The target is an HTH marR-type domain-containing protein from Actinomycetota.

Target sequence: MSQVDVDTSIGYALKRATSALRSAMDDCLRDLDITVSQYSSLELLAQKPGLSNAELARAVFVSRQATHQLLAGLTRDGLVEIEGAGRDQRLHVTTRGMERLGQASAAVASVEQVMIASLSTQEREVLHRNLVACAEALDGNQQS

Starting nanobody, numbered sequentially along the chain: EVQLVESGGGLVQAGGSLRLSCVASGIISSGSFMAWYRQPPGNERDWVATIYRDKSAYADSVKGRFTVSRDNAKNTLYLQMNSLEPEDTATYYCWDINRNIWGQGTLVTVSS

A model of the two together, with the target as the first chain:
């Protein structure tokens, strides 16, 4: 007998929602020559200027190799620049990067609009709070 | 090069209906995000509706009264506006979100 009912499991619902969101994000960004990962990186750097490579990797990707490849592409395309050397390197979004982020952010906002269309304002607030709580419950360091 | 041309605006009495069209010069695919925005006189553009595949989303102020749809064979996006109110008076713009292209707008005036 199965221990988890896939029709009522919050975990399966999250997996389905994440997959659908990723597919819509891919569609949304297809013609803007930017990947979901690049968009996420630009958004984080714009909101938190001066992040290090390690800080960005934690926020977007776990793997150092994936982060290195992502940054190489962003730098090559002129969207991000690196200041400093070695461990003191800091990442900044360029003017071209900010323009690209603006276009992508508007498109991504449309994905959110569709995803939450059936939810009331209160339902959206509750959903957001509970998703954060679920993530924190499983984070290895989120005891307070 | 894709261009968007809106049409169907005009003067209508409160309670009336209008159907706006947005014709694209290039192909609109079902995987594209398309939207309607409106700009009331002296105000900023406000989101009205978005369509993606067979899904649509609406601003609370128009939900139940407006319907967005598209006809891919005609490369046309539509906005059916019912039960119009004076507060719906605005220039309506269509937006090809994927290409970040806006139309020139069509004016809708709703008289009381």
């Amino acid at each position: 007998m199965s221990q988890v009912d896939v029709d009522t499991s919050i975990g399966y619902a999250l997996k389905r929602a994440t997959s659908a969101l990723r597919s819509a994000m891919d569609d949304c960004l297809r013609d803007l020559d930017i990947t979901v990962s690049q968009y996420s990186s630009l958004e984080l750097l714009a909101q938190k200027p001066g992040l290090s490579n390690a800080e960005l990797a934690r926020a977007v990707f776990v793997s150092r190799q994936a982060t290195h490849q992502l940054l190489a592409g962003l730098t090559r395309d002129g969207l991000v620049e690196i200041e400093g050397a070695g461990r003191d390197q800091r990442l900044h979004v360029t003017t071209r990067g900010m323009e690209r982020l603006g276009q992508a952010s508007a498109a991504v906002a449309s994905v959110e609009q569709v995803m939450i269309a059936s939810l009331s304002t209160q339902e959206r607030e509750v959903l957001h709070r509970n998703l954060v709580a679920c993530a924190e419950a499983l984070d290895g360091n989120q005891q307070s | 090069e894709v261009q968007l041309v809106e049409s169907g605006g005009g003067l209508v009495q409160a309670g009336g209906s209008l159907r706006l069209s947005c014709v694209a010069s290039g192909i609109i695919s079902s995987g594209s995000f398309m939207a309607w925005y409106r700009q009331p006189p002296g105000n900023e553009r406000d989101w009205v509706a978005t369509i993606y595949r067979d899904k649509s989303a609406y601003a609370d102020s128009v939900k139940g009264r407006f319907t967005v749809s598209r006809d891919n064979a005609k490369n046309t996006l539509y906005l059916q506006m019912n039960s119009l109110e004076p507060e719906d008076t605005a220039t309506y713009y269509c937006w090809d979100i994927n290409r970040n292209i806006w139309g020139q707008g069509t004016l809708v005036t709703v008289s009381s």

All structures and outcomes here are computed predictions, plausible but not verified by measurement.

## Step 1: A57F

The starting design is the first reference. Its Ala57, in CDR2, rests against the target's Gln113 and Val114. The predicted affinity of A57F is severely compromised. No reliable complex emerges, probably because a phenyl ring cannot fit where a methyl group meets the helix. The reference stays.

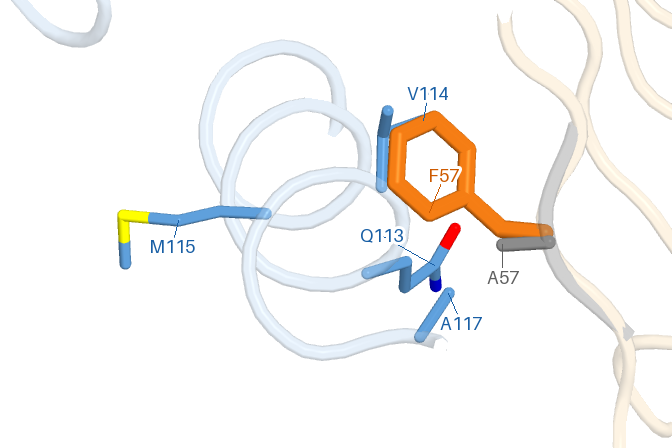
A57F overlaid on the reference pose near Gln113 and Val114, with the old side chain gray, the new one orange and target residues blue. These views use one predicted model apiece and draw its polar contacts as dashes; only those that persist from model to model count as bonds in the text.

## Step 2: G31E, Y52K, N100S

The binder's Tyr52 lies against target Ala24 and Asp27, hydrogen-bonding to the latter. Gly31 grazes target Asp27 and Arg30, and Asn100 grazes Gln103. Binding-wise, this variant is predicted to be badly impaired. Its placement is uncertain, and it is dropped. Losing the ring or bringing an acid near Asp27 could each be responsible.

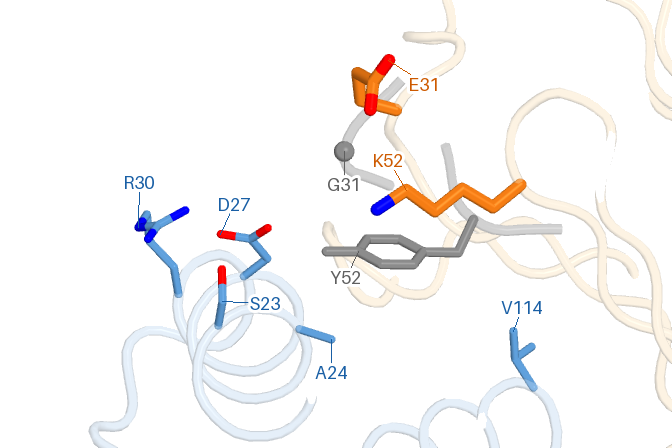
Y52K and G31E near target Ala24, Asp27 and Arg30.

## Step 3: F33K, W95I, R99K

Phe33 in CDR1 contacts target Cys28, Ser110 and Val111. In CDR3, Trp95 leans on target Ala106 and Arg99 brushes Asp31. It seems from the prediction that these substitutions are highly unfavorable to binding. With no credible pose, they are discarded. Burying a lysine and shrinking the tryptophan are both plausible costs.

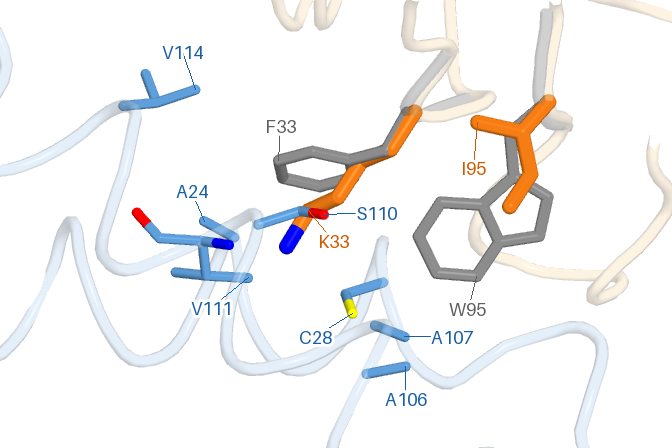
F33K and W95I overlaid on the reference pose near target Cys28, Ala106, Ser110 and Val111.

## Step 4: G31D, F33L, R99K

These substitutions revisit Phe33, beside target Cys28, Ser110 and Val111, along with the peripheral Gly31 and Arg99. Swapped into the reference, they sharply impair predicted binding. The complex is poorly defined and the reference stands. An aspartate might repel target Asp27, but its effect cannot be separated from the others.

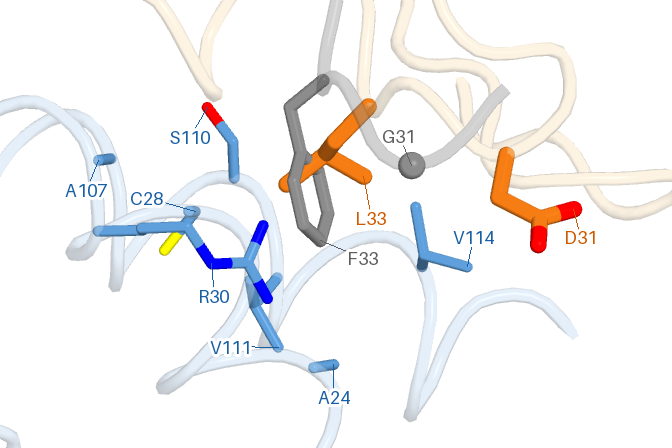
F33L and G31D near target Cys28, Arg30, Ser110 and Val111.

## Step 5: K55F

Lys55 in CDR2 lies against target Val114. The computed affinity of K55F is compromised. The binder has no dependable placement, so lysine is retained. Its flexible chain may suit the valine better than a rigid ring, and its charge may complement this acidic target.

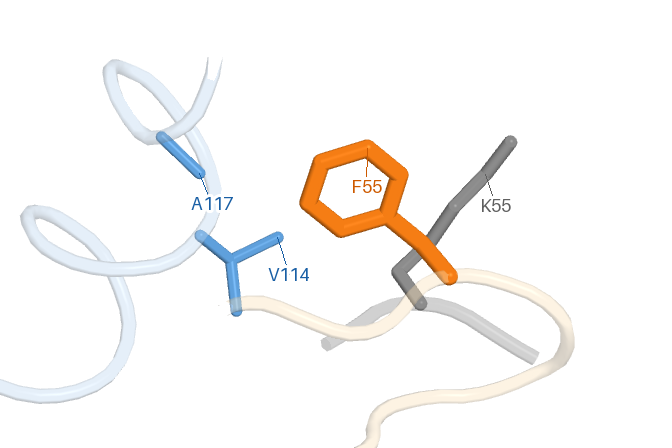
K55F near target Val114 and Ala117.

## Step 6: N100S

Asn100 in CDR3 only skims target Gln103. Binding-wise, the N100S variant is predicted to be essentially unchanged. Serine makes no lasting contact, although the binder's Asn98 now meets target Asp31. The reference keeps asparagine. This tolerance suggests that the loss in step 2 came from G31E, Y52K or both.

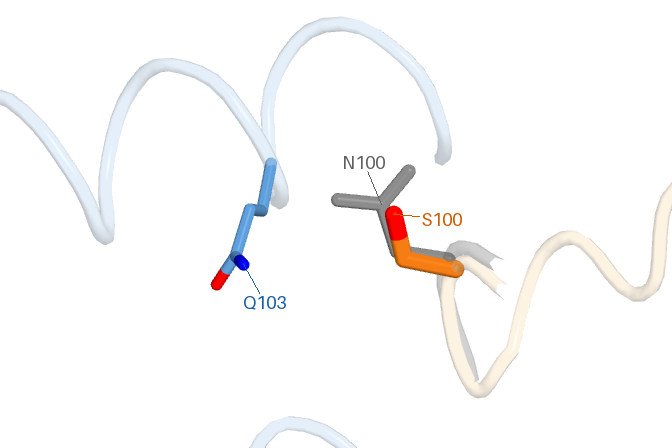
N100S near target Gln103.

## Step 7: T50A

Thr50 in CDR2 hydrogen-bonds to target Gln113 and touches Val114. It seems that T50A, placed in the reference, is strongly unfavorable to modelled binding. No convincing pose remains, and it is rejected. Alanine is probably too small to reach the helix from here.

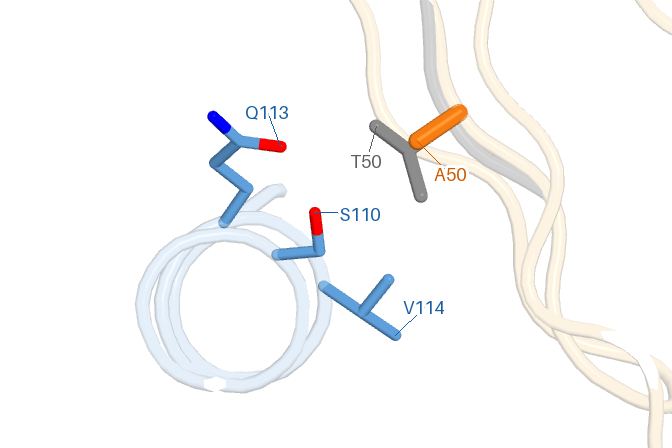
T50A overlaid on the reference pose near target Ser110, Gln113 and Val114.

## Step 8: Y52S

The binder's Tyr52 offers a ring to target Ala24 and a hydrogen bond to Asp27. Swapped into the reference, Y52S greatly weakens predicted binding. The docking becomes unreliable, so tyrosine stays. Serine also has a hydroxyl, but presumably lacks the reach and surface to do either job.

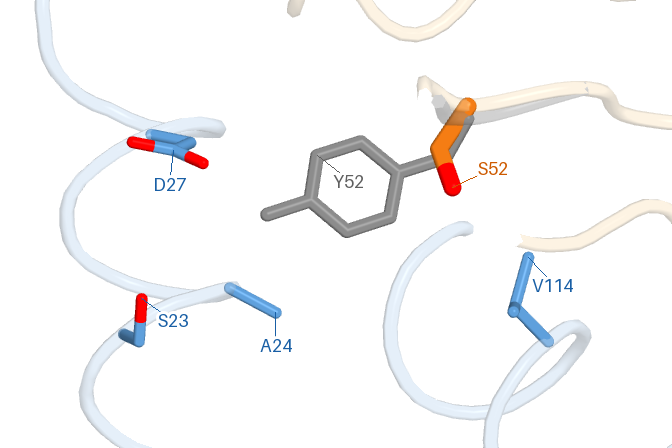
Y52S overlaid on the reference pose near target Ala24 and Asp27.

## Step 9: G31R

Gly31 in CDR1 makes only fleeting contact with target Asp27 and Arg30. The predicted affinity of G31R is improved. Arginine lies along Asp27 and forms a salt bridge with it, while the binder's Phe33 gains contact with target Ala24. The charge pairing apparently outweighs repulsion from the target's nearby Arg30. This variant becomes the reference.

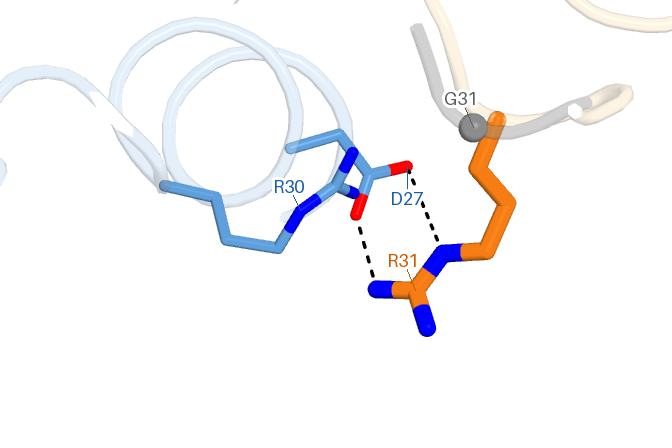
G31R near target Asp27 and Arg30.

## Step 10: Y52N, W95E, I97R

The binder's Tyr52 engages target Ala24 and Asp27, while Trp95 and Ile97 cover target Ala106 and Ala107. Binding-wise, this variant is expected to be severely impaired. It finds no trustworthy pose and is set aside. Alanines offer charged side chains no partner, though losing the tyrosine could matter as much.

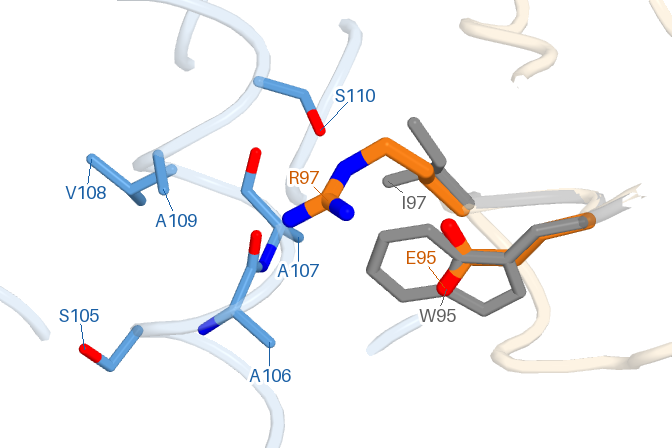
I97R and W95E overlaid on the reference pose near target Ala106, Ala107 and Ser110.

## Step 11: N98V

Asn98 in CDR3 hydrogen-bonds to the backbone of target Asp27. It seems that N98V, in this reference, is very unfavorable to predicted binding. The model cannot place the binder securely, and asparagine is kept. The present pose may depend on that bond, which a valine side chain cannot make.

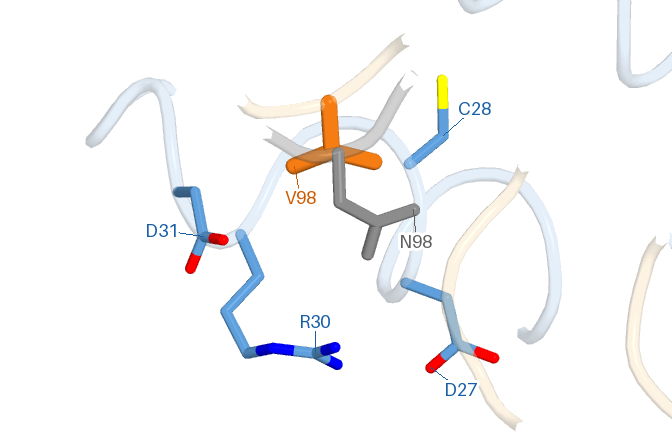
N98V near target Asp27, Cys28 and Asp31.

## Step 12: S32P, Y52F, R53K

Target Asp27 takes a hydrogen bond from the binder's Tyr52 and a salt bridge from Arg53, while Ser32 grazes target Arg30. Swapped into the reference, these substitutions heavily impair computed binding. They yield no clear pose and are dropped. Even conservative changes may loosen the hold on Asp27, or proline may distort CDR1.

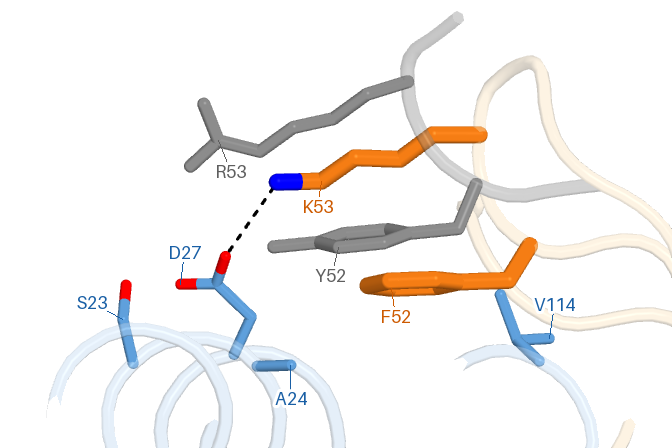
Y52F and R53K near target Ala24 and Asp27.

## Step 13: F33N, T50Y, S56W

The binder's Phe33 contacts target Ala24, Cys28, Ser110 and Val111. Thr50 engages target Gln113 and Val114, and Ser56 brushes Ala117. With all three replaced, predicted affinity is improved, making this the new reference.

The pose shifts. Asn33 hydrogen-bonds to target Ser110, Tyr50 spreads over Ala109, Ser110 and Gln113, and Trp56 only skims Val114 and Ala117. The binder's Tyr52, Lys55 and Trp95 pick up target Val111, Val114 and Gln103, respectively, while Arg31 loses its salt bridge. A smaller residue at 33 and a larger one at 50 may let the binder sit better on the helix, but no substitution can be credited alone.

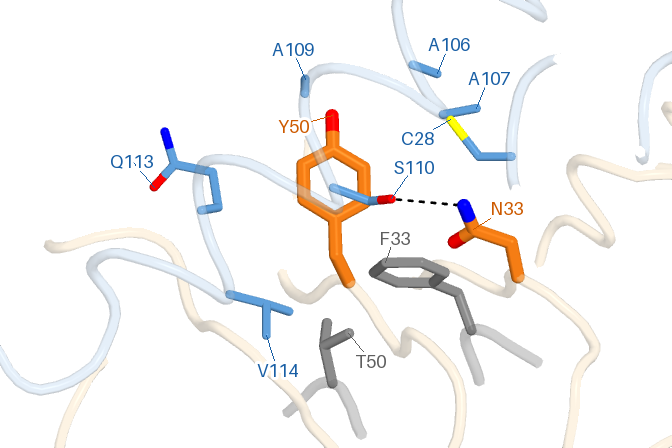
F33N and T50Y near target Cys28, Ala109, Ser110 and Gln113.

## Step 14: N33L, I97E, N98L

The binder's Asn33 hydrogen-bonds to target Ser110. Ile97 covers target Ala106 and Ala107, and both it and Asn98 now make backbone hydrogen bonds to Gln103. Binding-wise, the variant is predicted to be greatly impaired. No stable placement is found, and the reference holds. Likely costs include losing the Ser110 bond and setting a carboxylate against alanines.

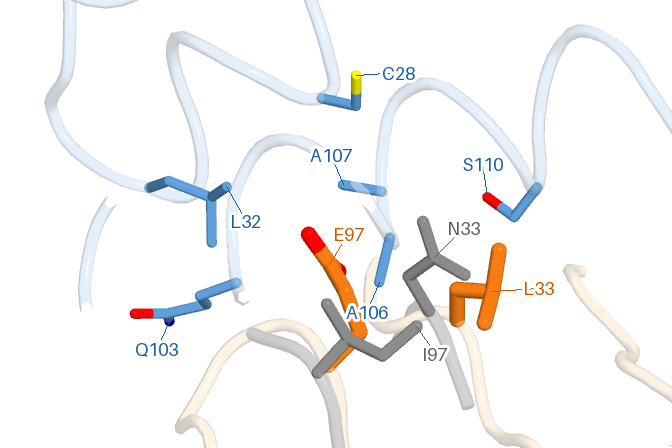
I97E and N33L overlaid on the reference pose near target Gln103, Ala106, Ala107 and Ser110.

## Step 15: I97V

The side chain of Ile97 rests on target Ala106 and Ala107. It seems that I97V is unfavorable to modelled binding, so isoleucine stays. Valine keeps the backbone bond and touches target Gln103, but leaves both alanines. The binder's Tyr50 and Tyr52 gain target Ala106 and Cys28, while Asn33 loses Ser110, Tyr50 loses Gln113 and Ala57 loses Val114. One missing carbon appears enough to reseat the binder less favorably.

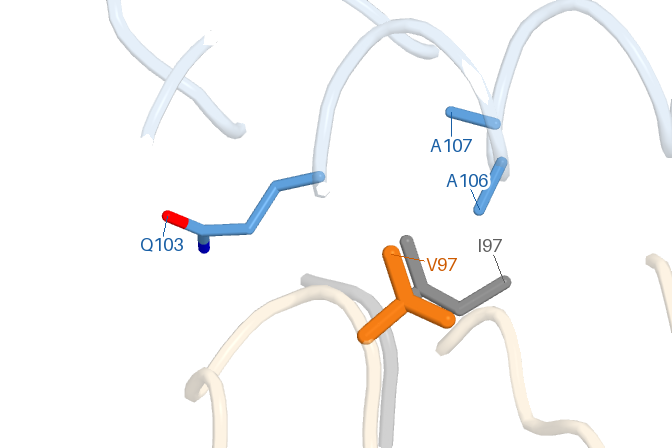
I97V near target Gln103, Ala106 and Ala107.

## Step 16: N98V

In the current pose, the binder's Asn98 contributes a backbone hydrogen bond to target Gln103. Swapped into the reference, N98V boosts predicted binding and is adopted. Valine preserves that bond and nestles against target Asp31. The binder's Tyr52 regains its hydrogen bond to Asp27, and Arg53 adds a salt bridge to Asp31.

The same substitution fares very badly in step 11. The shifted pose has probably freed the asparagine side chain from its old role, which shows why a substitution can merit retesting once its surroundings change.

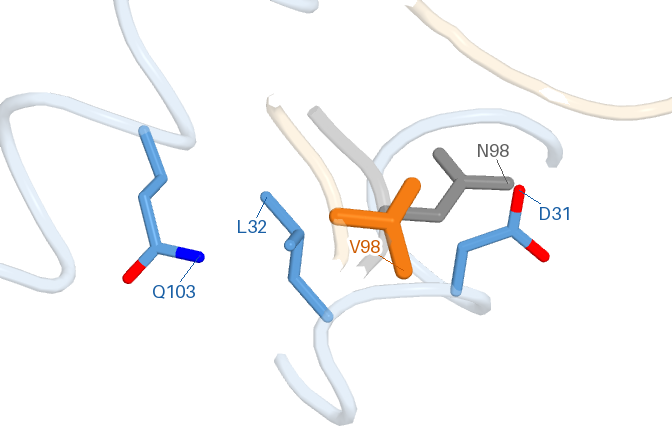
N98V near target Asp31, Leu32 and Gln103.

## The resulting design

The best design carries G31R, F33N, T50Y, S56W and N98V. It is predicted to bind far better than the start, with a confidently modelled interface.

Final sequence: EVQLVESGGGLVQAGGSLRLSCVASGIISSRSNMAWYRQPPGNERDWVAYIYRDKWAYADSVKGRFTVSRDNAKNTLYLQMNSLEPEDTATYYCWDIVRNIWGQGTLVTVSS

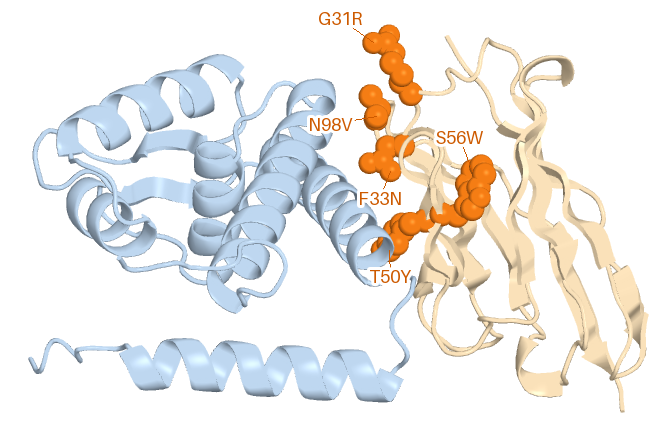
The final complex, with the target pale blue, the binder pale orange and the substituted side chains as orange spheres.

## What the predictions favor

Along the target helix from Gln103 to Val114, the predictions favor close, largely nonpolar packing. The binder's Trp95 and Ile97 cover Gln103 and Ala106, Tyr50 covers Ala109, Ser110 and Gln113, and Lys55 and a small Ala57 meet Val114. Polar anchors come from Asn33 to Ser110 and from the backbone of residues 97 and 98 to Gln103.

At the target's acidic Asp27 and Asp31, the predictions favor hydrogen-bond donors and positive charge. The binder's Tyr52 bonds to Asp27 while touching Ala24 and Val111, and Arg53 pairs with both acids. Valine suits position 98 only in the shifted pose. In the framework, Trp47 meets target Gln113, Asp60 pairs with Arg124 and Lys63 bonds to the Ala117 backbone.

The predictions disfavor phenylalanine at binder positions 55 and 57, and smaller side chains at 50, 52 and 97. Acids near target Asp27 and charges facing Ala106 and Ala107 also look worth avoiding, although that evidence comes only from combined substitutions.